# Fitting an antibody to a helical surface of a maize repeat protein

The site on this pentatricopeptide repeat-containing protein from Zea mays mixes exposed aromatic and aliphatic side chains with charged and polar ones. A binder must cover the greasy surface while giving partners to the polar groups it takes out of water.

Target sequence: MISDAVLVLDRMPRQDTISWNSVISGCSSNGLNSEAIELFIRMWTQGQELDSVDSVTLLSVLPACAQSRYWFAGRVVHGYSVKTGLIGETSLANSLLDMYSNCSDW

Starting antibody Fv: VH: QVQLVQSGAEVKKPGASVKVSCKASGYTSKYYEDSWVRQAPGQGLEWMGVILGETVPIYAQKLQGRVTMTTDTSTSTAYMELRSLRSDDTAVYYCARSEGEIMDVWGQGTTVTVSS VL: DIQMTQSPSSLSASVGDRVTITCRASEDIIDFLSWYQQKPGKAPKLLIYAADNLHTGVPSRFSGSGSGTDFTLTISSLQPEDFATYYCQQDLFLITFGQGTKLEIK

Residues are numbered sequentially along each chain, not by an antibody scheme. All structures and binding effects here are computed, not measured.

## Trial 1: heavy-chain T55D and P57I

In CDR-H2, T55 grazes target S34, E38 and Y70, while P57 brushes target I41. In simulations, the double mutant binds more favorably than the starting design, and both mutations are kept.

Heavy-chain D55 hydrogen-bonds to target S34 and Y70, whereas I57 stays marginal. A carboxylate accepting bonds from hydroxyls is a plausible explanation, though removing the proline may also help.

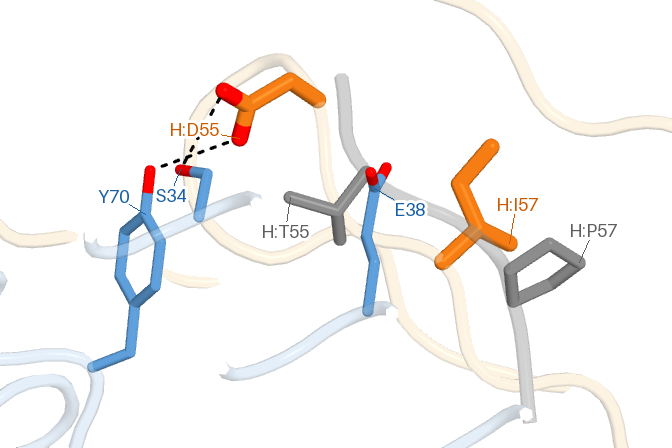
Heavy-chain T55D and P57I near target S34, E38 and Y70, with old side chains gray, new ones orange and target residues blue. In every panel, a dashed line is a polar contact in that particular model; the text follows the consensus of the predictions, so the two can differ.

## Trial 2: heavy-chain I58L, light-chain I30Y and L94Y

Heavy-chain I58 rests on target I41 and F72, light-chain I30 on target H78, and light-chain L94 on target W44 and F72. The prediction is weaker binding than for the best design so far, so the set is dropped.

The new leucine loses target I41, light-chain Y94 loses target F72, and light-chain Y30 moves to target V82. Thinner hydrophobic coverage probably accounts for the loss.

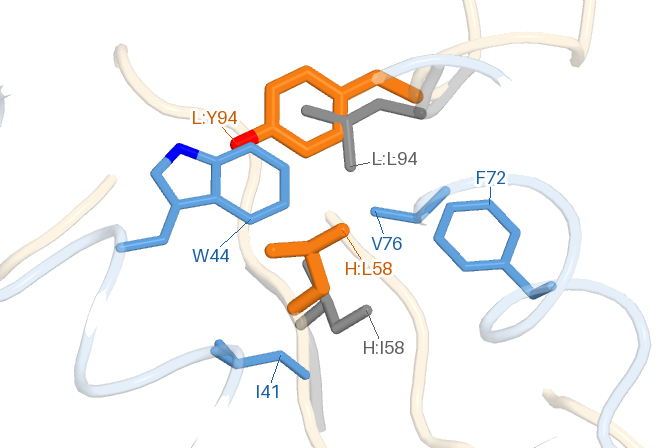
Heavy-chain I58L and light-chain L94Y with target I41, W44, F72 and V76.

## Trial 3: heavy-chain I58F

The isoleucine against target I41 and F72 now changes alone. The I58F form is predicted to grip more tightly and is carried forward.

The ring keeps those neighbors and also reaches target W44, A73 and V76. It seems to fill a hydrophobic hollow between helices that neither isoleucine nor leucine spans.

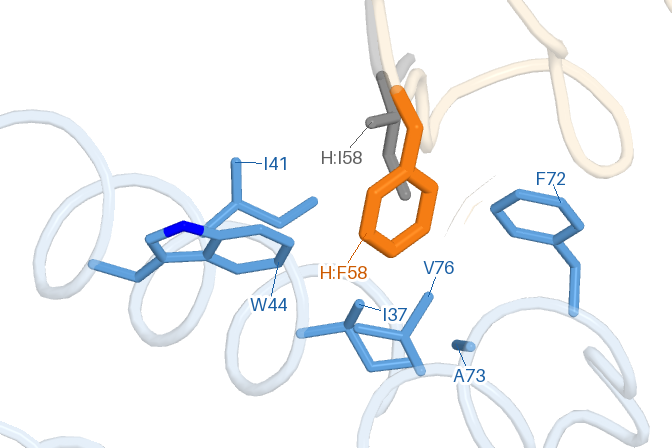
Heavy-chain I58F with target I37, I41, W44, F72, A73 and V76.

## Trial 4: light-chain D91E and L94N

In CDR-L3, D91 holds target R75 through a salt bridge and a backbone hydrogen bond, and L94 lies against target W44 and F72. With both mutations, the antibody is expected to be a far looser partner, and neither is kept.

Light-chain E91 retains the salt bridge without the backbone bond, and N94 makes no lasting contact. Heavy-chain D55 also loses its hydrogen bonds. A polar amide likely covers aromatic rings poorly, but either mutation could contribute.

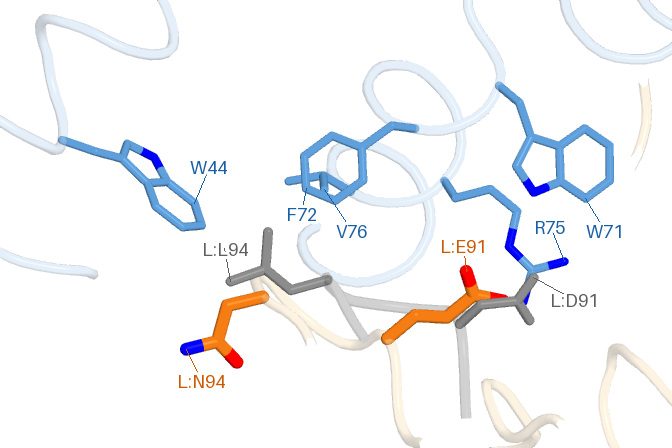
Light-chain D91E and L94N with target W44, F72 and R75.

## Trial 5: light-chain F93Y and I95M

Light-chain F93 sits among target W44, V76, G79, Y80 and K83, and light-chain I95 touches target F72. The modelled variant binds more favorably and becomes the best design so far.

Tyrosine preserves the ring's packing and adds a hydrogen bond to target W44, while methionine stays on target F72. The added bond may explain the gain, although the pair is not separated.

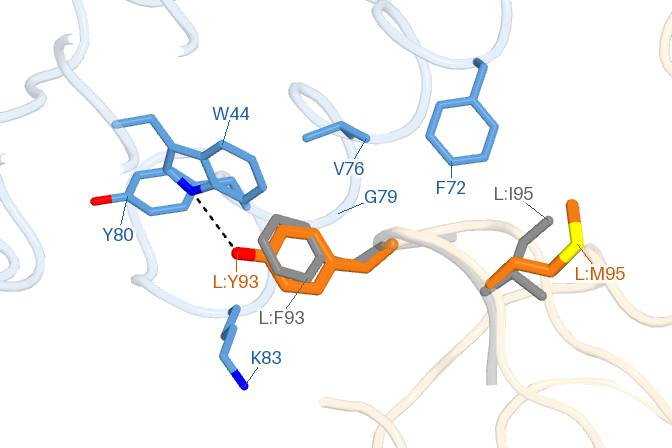
Light-chain F93Y and I95M with target W44, F72, V76, Y80 and K83.

## Trial 6: light-chain I30T, Y49F and Y93V

Light-chain I30 skims target H78, framework Y49 has no stable contact, and Y93 occupies the site beside target W44. Predicted binding falls sharply, and all three mutations are discarded.

Valine reaches only target W44, with no hydrogen bond. Threonine grazes target V82, and phenylalanine stays out of contact. The missing ring at light-chain 93 is the likeliest cause.

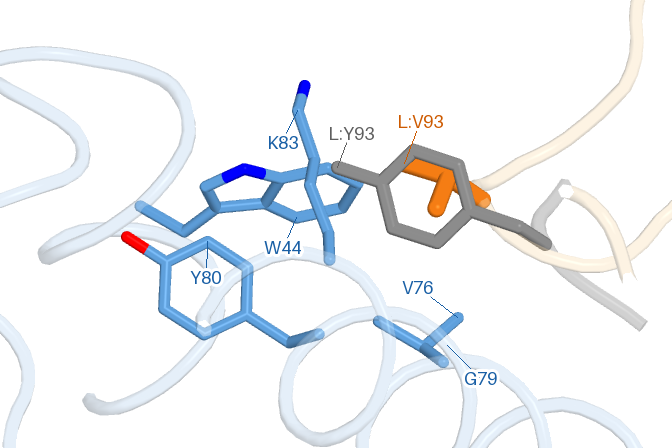
Light-chain Y93V with target W44, V76, G79, Y80 and K83.

## Trial 7: heavy-chain I102P

This CDR-H3 isoleucine makes no persistent contact with the target. The proline form is computed to grip far less tightly and is rejected.

The complex cannot be placed reliably, so contacts offer no explanation. Proline may distort the loop by restricting its backbone.

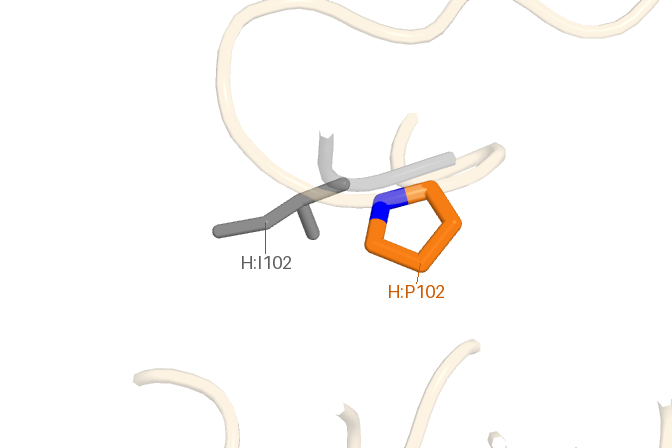
Heavy-chain I102P laid onto the earlier design's pose, with no target residue close enough to draw.

## Trial 8: heavy-chain G53I

This CDR-H2 glycine lies just within reach of target Y70. With isoleucine there, the antibody is predicted to be a much looser partner, so glycine stays.

Heavy-chain I53 takes over the backbone bond to target Y70 from heavy-chain L52, and heavy-chain E54 replaces its neighbor D55 in bonding to target S34 and Y70. This suggests that glycine permits a favorable loop shape that a branched side chain disturbs.

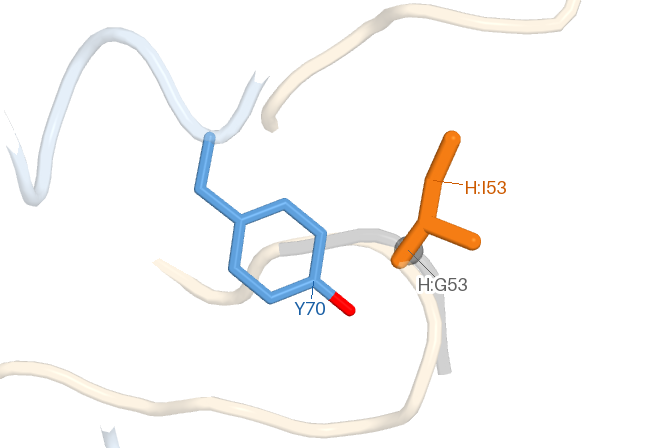
Heavy-chain G53I with target Y70.

## Trial 9: heavy-chain I57T and light-chain F32L

Heavy-chain I57 brushes target I41, and light-chain F32 leans on target R75. In simulations, this variant binds far less favorably than the best design so far and is set aside.

Both replacements keep the same neighbors, so the contacts do not explain the drop. One possibility is a lost cation–π attraction to the arginine, which leucine cannot supply.

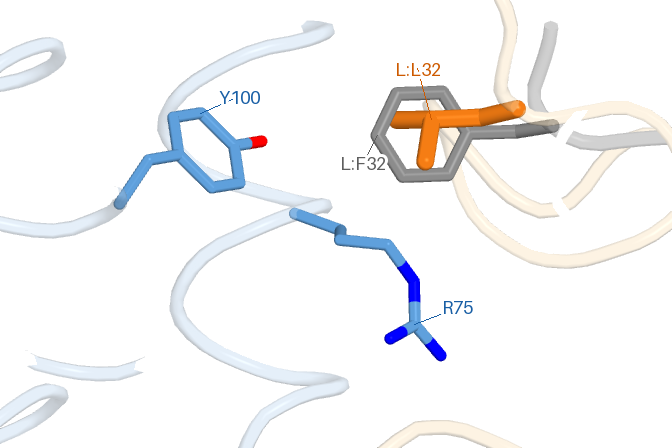
Light-chain F32L with target R75 and Y100.

## Trial 10: light-chain Y93N

The tyrosine hydrogen-bonds to target W44 and nestles against target V76, G79, Y80 and K83. The calculation calls binding greatly weakened, and tyrosine is retained.

Asparagine touches only target W44, and the antibody shifts, shedding heavy-chain contacts too. This lone mutation supports the inference from trial 6 that a large ring anchors CDR-L3.

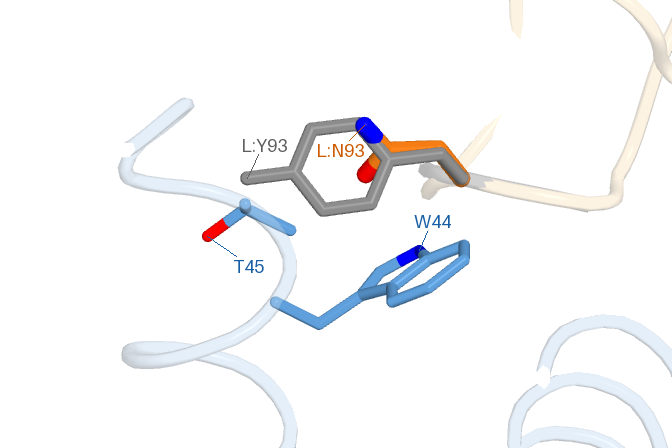
Light-chain Y93N with target W44 and T45, the old binder laid onto the new pose.

## Trial 11: heavy-chain Y31W and D55A

Heavy-chain Y31 rests on target R69, while heavy-chain D55 bonds to target S34 and Y70, close to the like charge of target E38. The mutant's predicted grip is far weaker, and it is dropped.

No dependable pose emerges. Alanine removes any repulsion but also the side-chain hydrogen bonds, which may matter more. The tryptophan could share the blame.

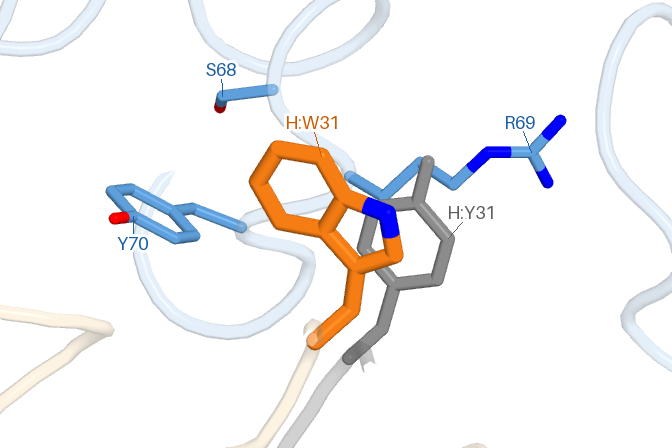
Heavy-chain Y31W laid onto the earlier design's pose, with target S68, R69 and Y70.

## Trial 12: heavy-chain L52K and G53D

Heavy-chain L52 contacts target Y70 and F72, with a backbone bond to the tyrosine, which heavy-chain G53 grazes. These mutations are expected to make a looser partner and are not kept.

Lysine retains only the packing against target Y70, the new aspartate finds no steady partner, and heavy-chain D55 loses its bonds. As in trial 8, the loop appears to rearrange unfavorably.

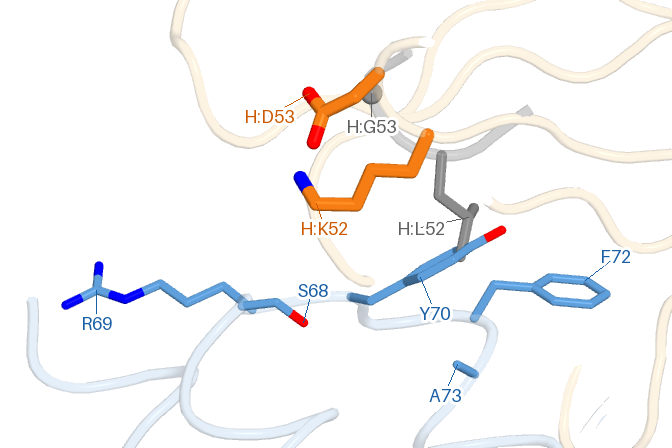
Heavy-chain L52K and G53D with target R69, Y70 and F72.

## Trial 13: heavy-chain Y31W and light-chain I30F

Heavy-chain Y31 lies against target R69, and light-chain I30 skims target H78. The simulated variant binds about as favorably as the best design so far, which stands.

Tryptophan stays on target R69 and phenylalanine covers target H78 and V82, while heavy-chain E33 loses its bond to the backbone of target W71. Tryptophan thus seems tolerable, which points toward D55A as the problem in trial 11.

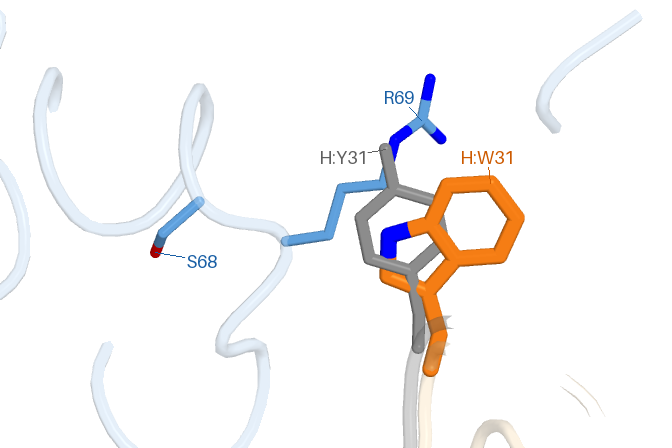
Heavy-chain Y31W with target S68 and R69.

## Trial 14: heavy-chain L52P and D55I

Both original residues hydrogen-bond to target Y70; the leucine also covers target F72, and the aspartate bonds to target S34. Computed binding is much weakened, and the pair is rejected.

Proline touches target Y70 and isoleucine target S34, but neither forms a hydrogen bond. Light-chain Y93 also loses its bond to target W44. Nonpolar contact seems a poor substitute for this polar network.

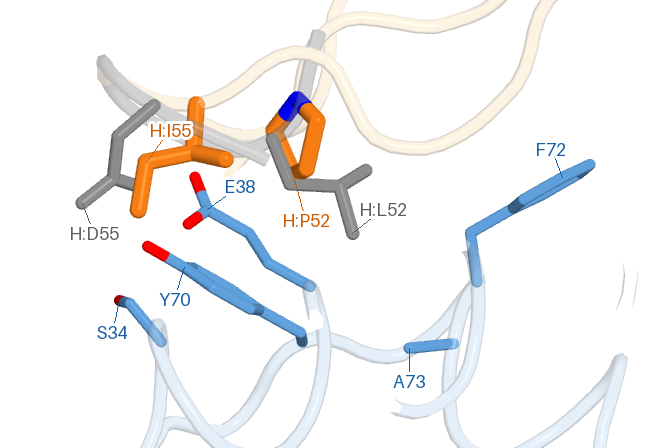
Heavy-chain D55I and L52P with target S34, E38, Y70 and F72.

## Trial 15: heavy-chain G100D, light-chain I30E and L92Y

Heavy-chain G100 has no steady contact, light-chain I30 grazes target H78, and light-chain L92 sits on target H78 and G79. The triple mutant is predicted to grip more tightly, and all three mutations are carried forward.

None of the new side chains makes firm contact. Elsewhere, heavy-chain E101 gains a salt bridge to target R75 and heavy-chain Q64 meets target T45, while heavy-chain E33 loses its bonds to the target backbone. The benefit may be indirect and cannot be assigned to one mutation.

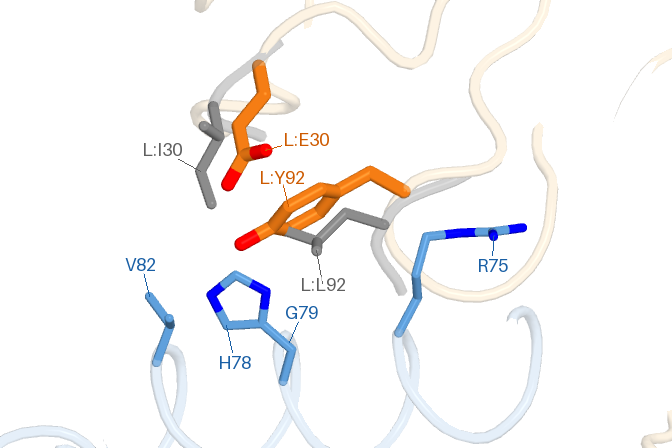
Light-chain L92Y and I30E with target R75, H78, G79 and V82.

## Trial 16: heavy-chain D55S and F58I

Heavy-chain D55 bonds to target S34 and Y70, and heavy-chain F58 fills the hollow between helices. With these mutations, the antibody is modelled as a looser partner, so neither is adopted.

Serine only brushes target S34 and E38, and isoleucine falls short of target A73 and V76. Both losses probably count, consistent with trials 1 and 3.

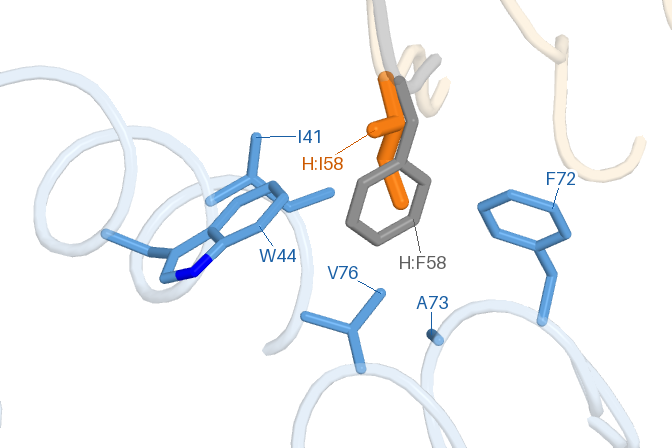
Heavy-chain F58I with target I41, W44, F72, A73 and V76.

## Trial 17: heavy-chain Y31K and light-chain Y92W

Heavy-chain Y31 contacts target R69, while light-chain Y92 lightly touches target R75, H78, G79 and V82. In simulations, the variant binds about as well as the best design so far and does not replace it.

Lysine hydrogen-bonds to the backbone of target S68, and tryptophan settles on target G79 and V82. These positions seem able to trade contacts at little net cost.

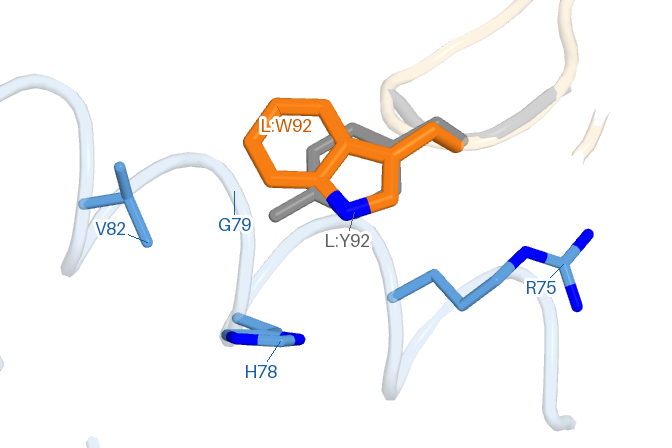
Light-chain Y92W with target R75, H78, G79 and V82.

## What this target wants from a binder

The best design overall comes from trial 15 and is predicted to bind far better than the start, with a confidently modelled interface. It carries heavy-chain T55D, P57I, I58F and G100D, and light-chain I30E, L92Y, F93Y and I95M.

Final sequence: VH: QVQLVQSGAEVKKPGASVKVSCKASGYTSKYYEDSWVRQAPGQGLEWMGVILGEDVIFYAQKLQGRVTMTTDTSTSTAYMELRSLRSDDTAVYYCARSEDEIMDVWGQGTTVTVSS VL: DIQMTQSPSSLSASVGDRVTITCRASEDIEDFLSWYQQKPGKAPKLLIYAADNLHTGVPSRFSGSGSGTDFTLTISSLQPEDFATYYCQQDYYLMTFGQGTKLEIK

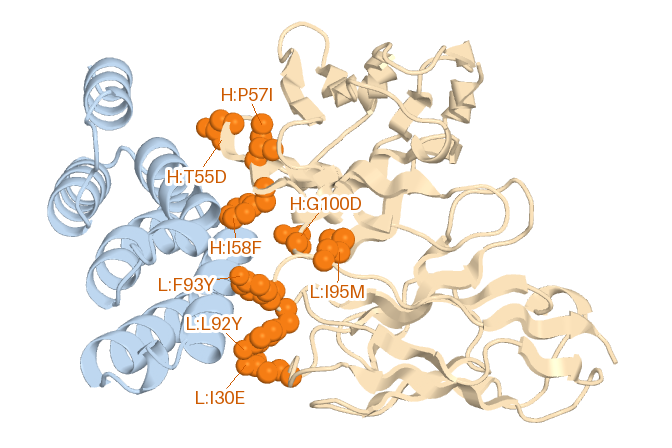
The final complex, with the target pale blue, the binder pale orange and side chains that differ from the start as orange spheres.

The predictions favor an aromatic core: phenylalanine at heavy-chain 58 among target I41, W44, F72 and V76, and tyrosine at light-chain 93 against target W44 and Y80, supported by leucine at light-chain 94.

Around that core, they favor well-placed polar partners. Heavy-chain D55 bonds to target S34 and Y70 from a loop that keeps L52 and G53. Target R75 is met by the carboxylates of light-chain D91 and heavy-chain E101, and by the ring of light-chain F32. Heavy-chain 31 and light-chain 30 and 92 look more permissive.

The changes to avoid, on these predictions, are shrinking the core rings, removing the aspartate or glycine from CDR-H2, and putting proline at heavy-chain 102, even though that position has no steady contact with the target.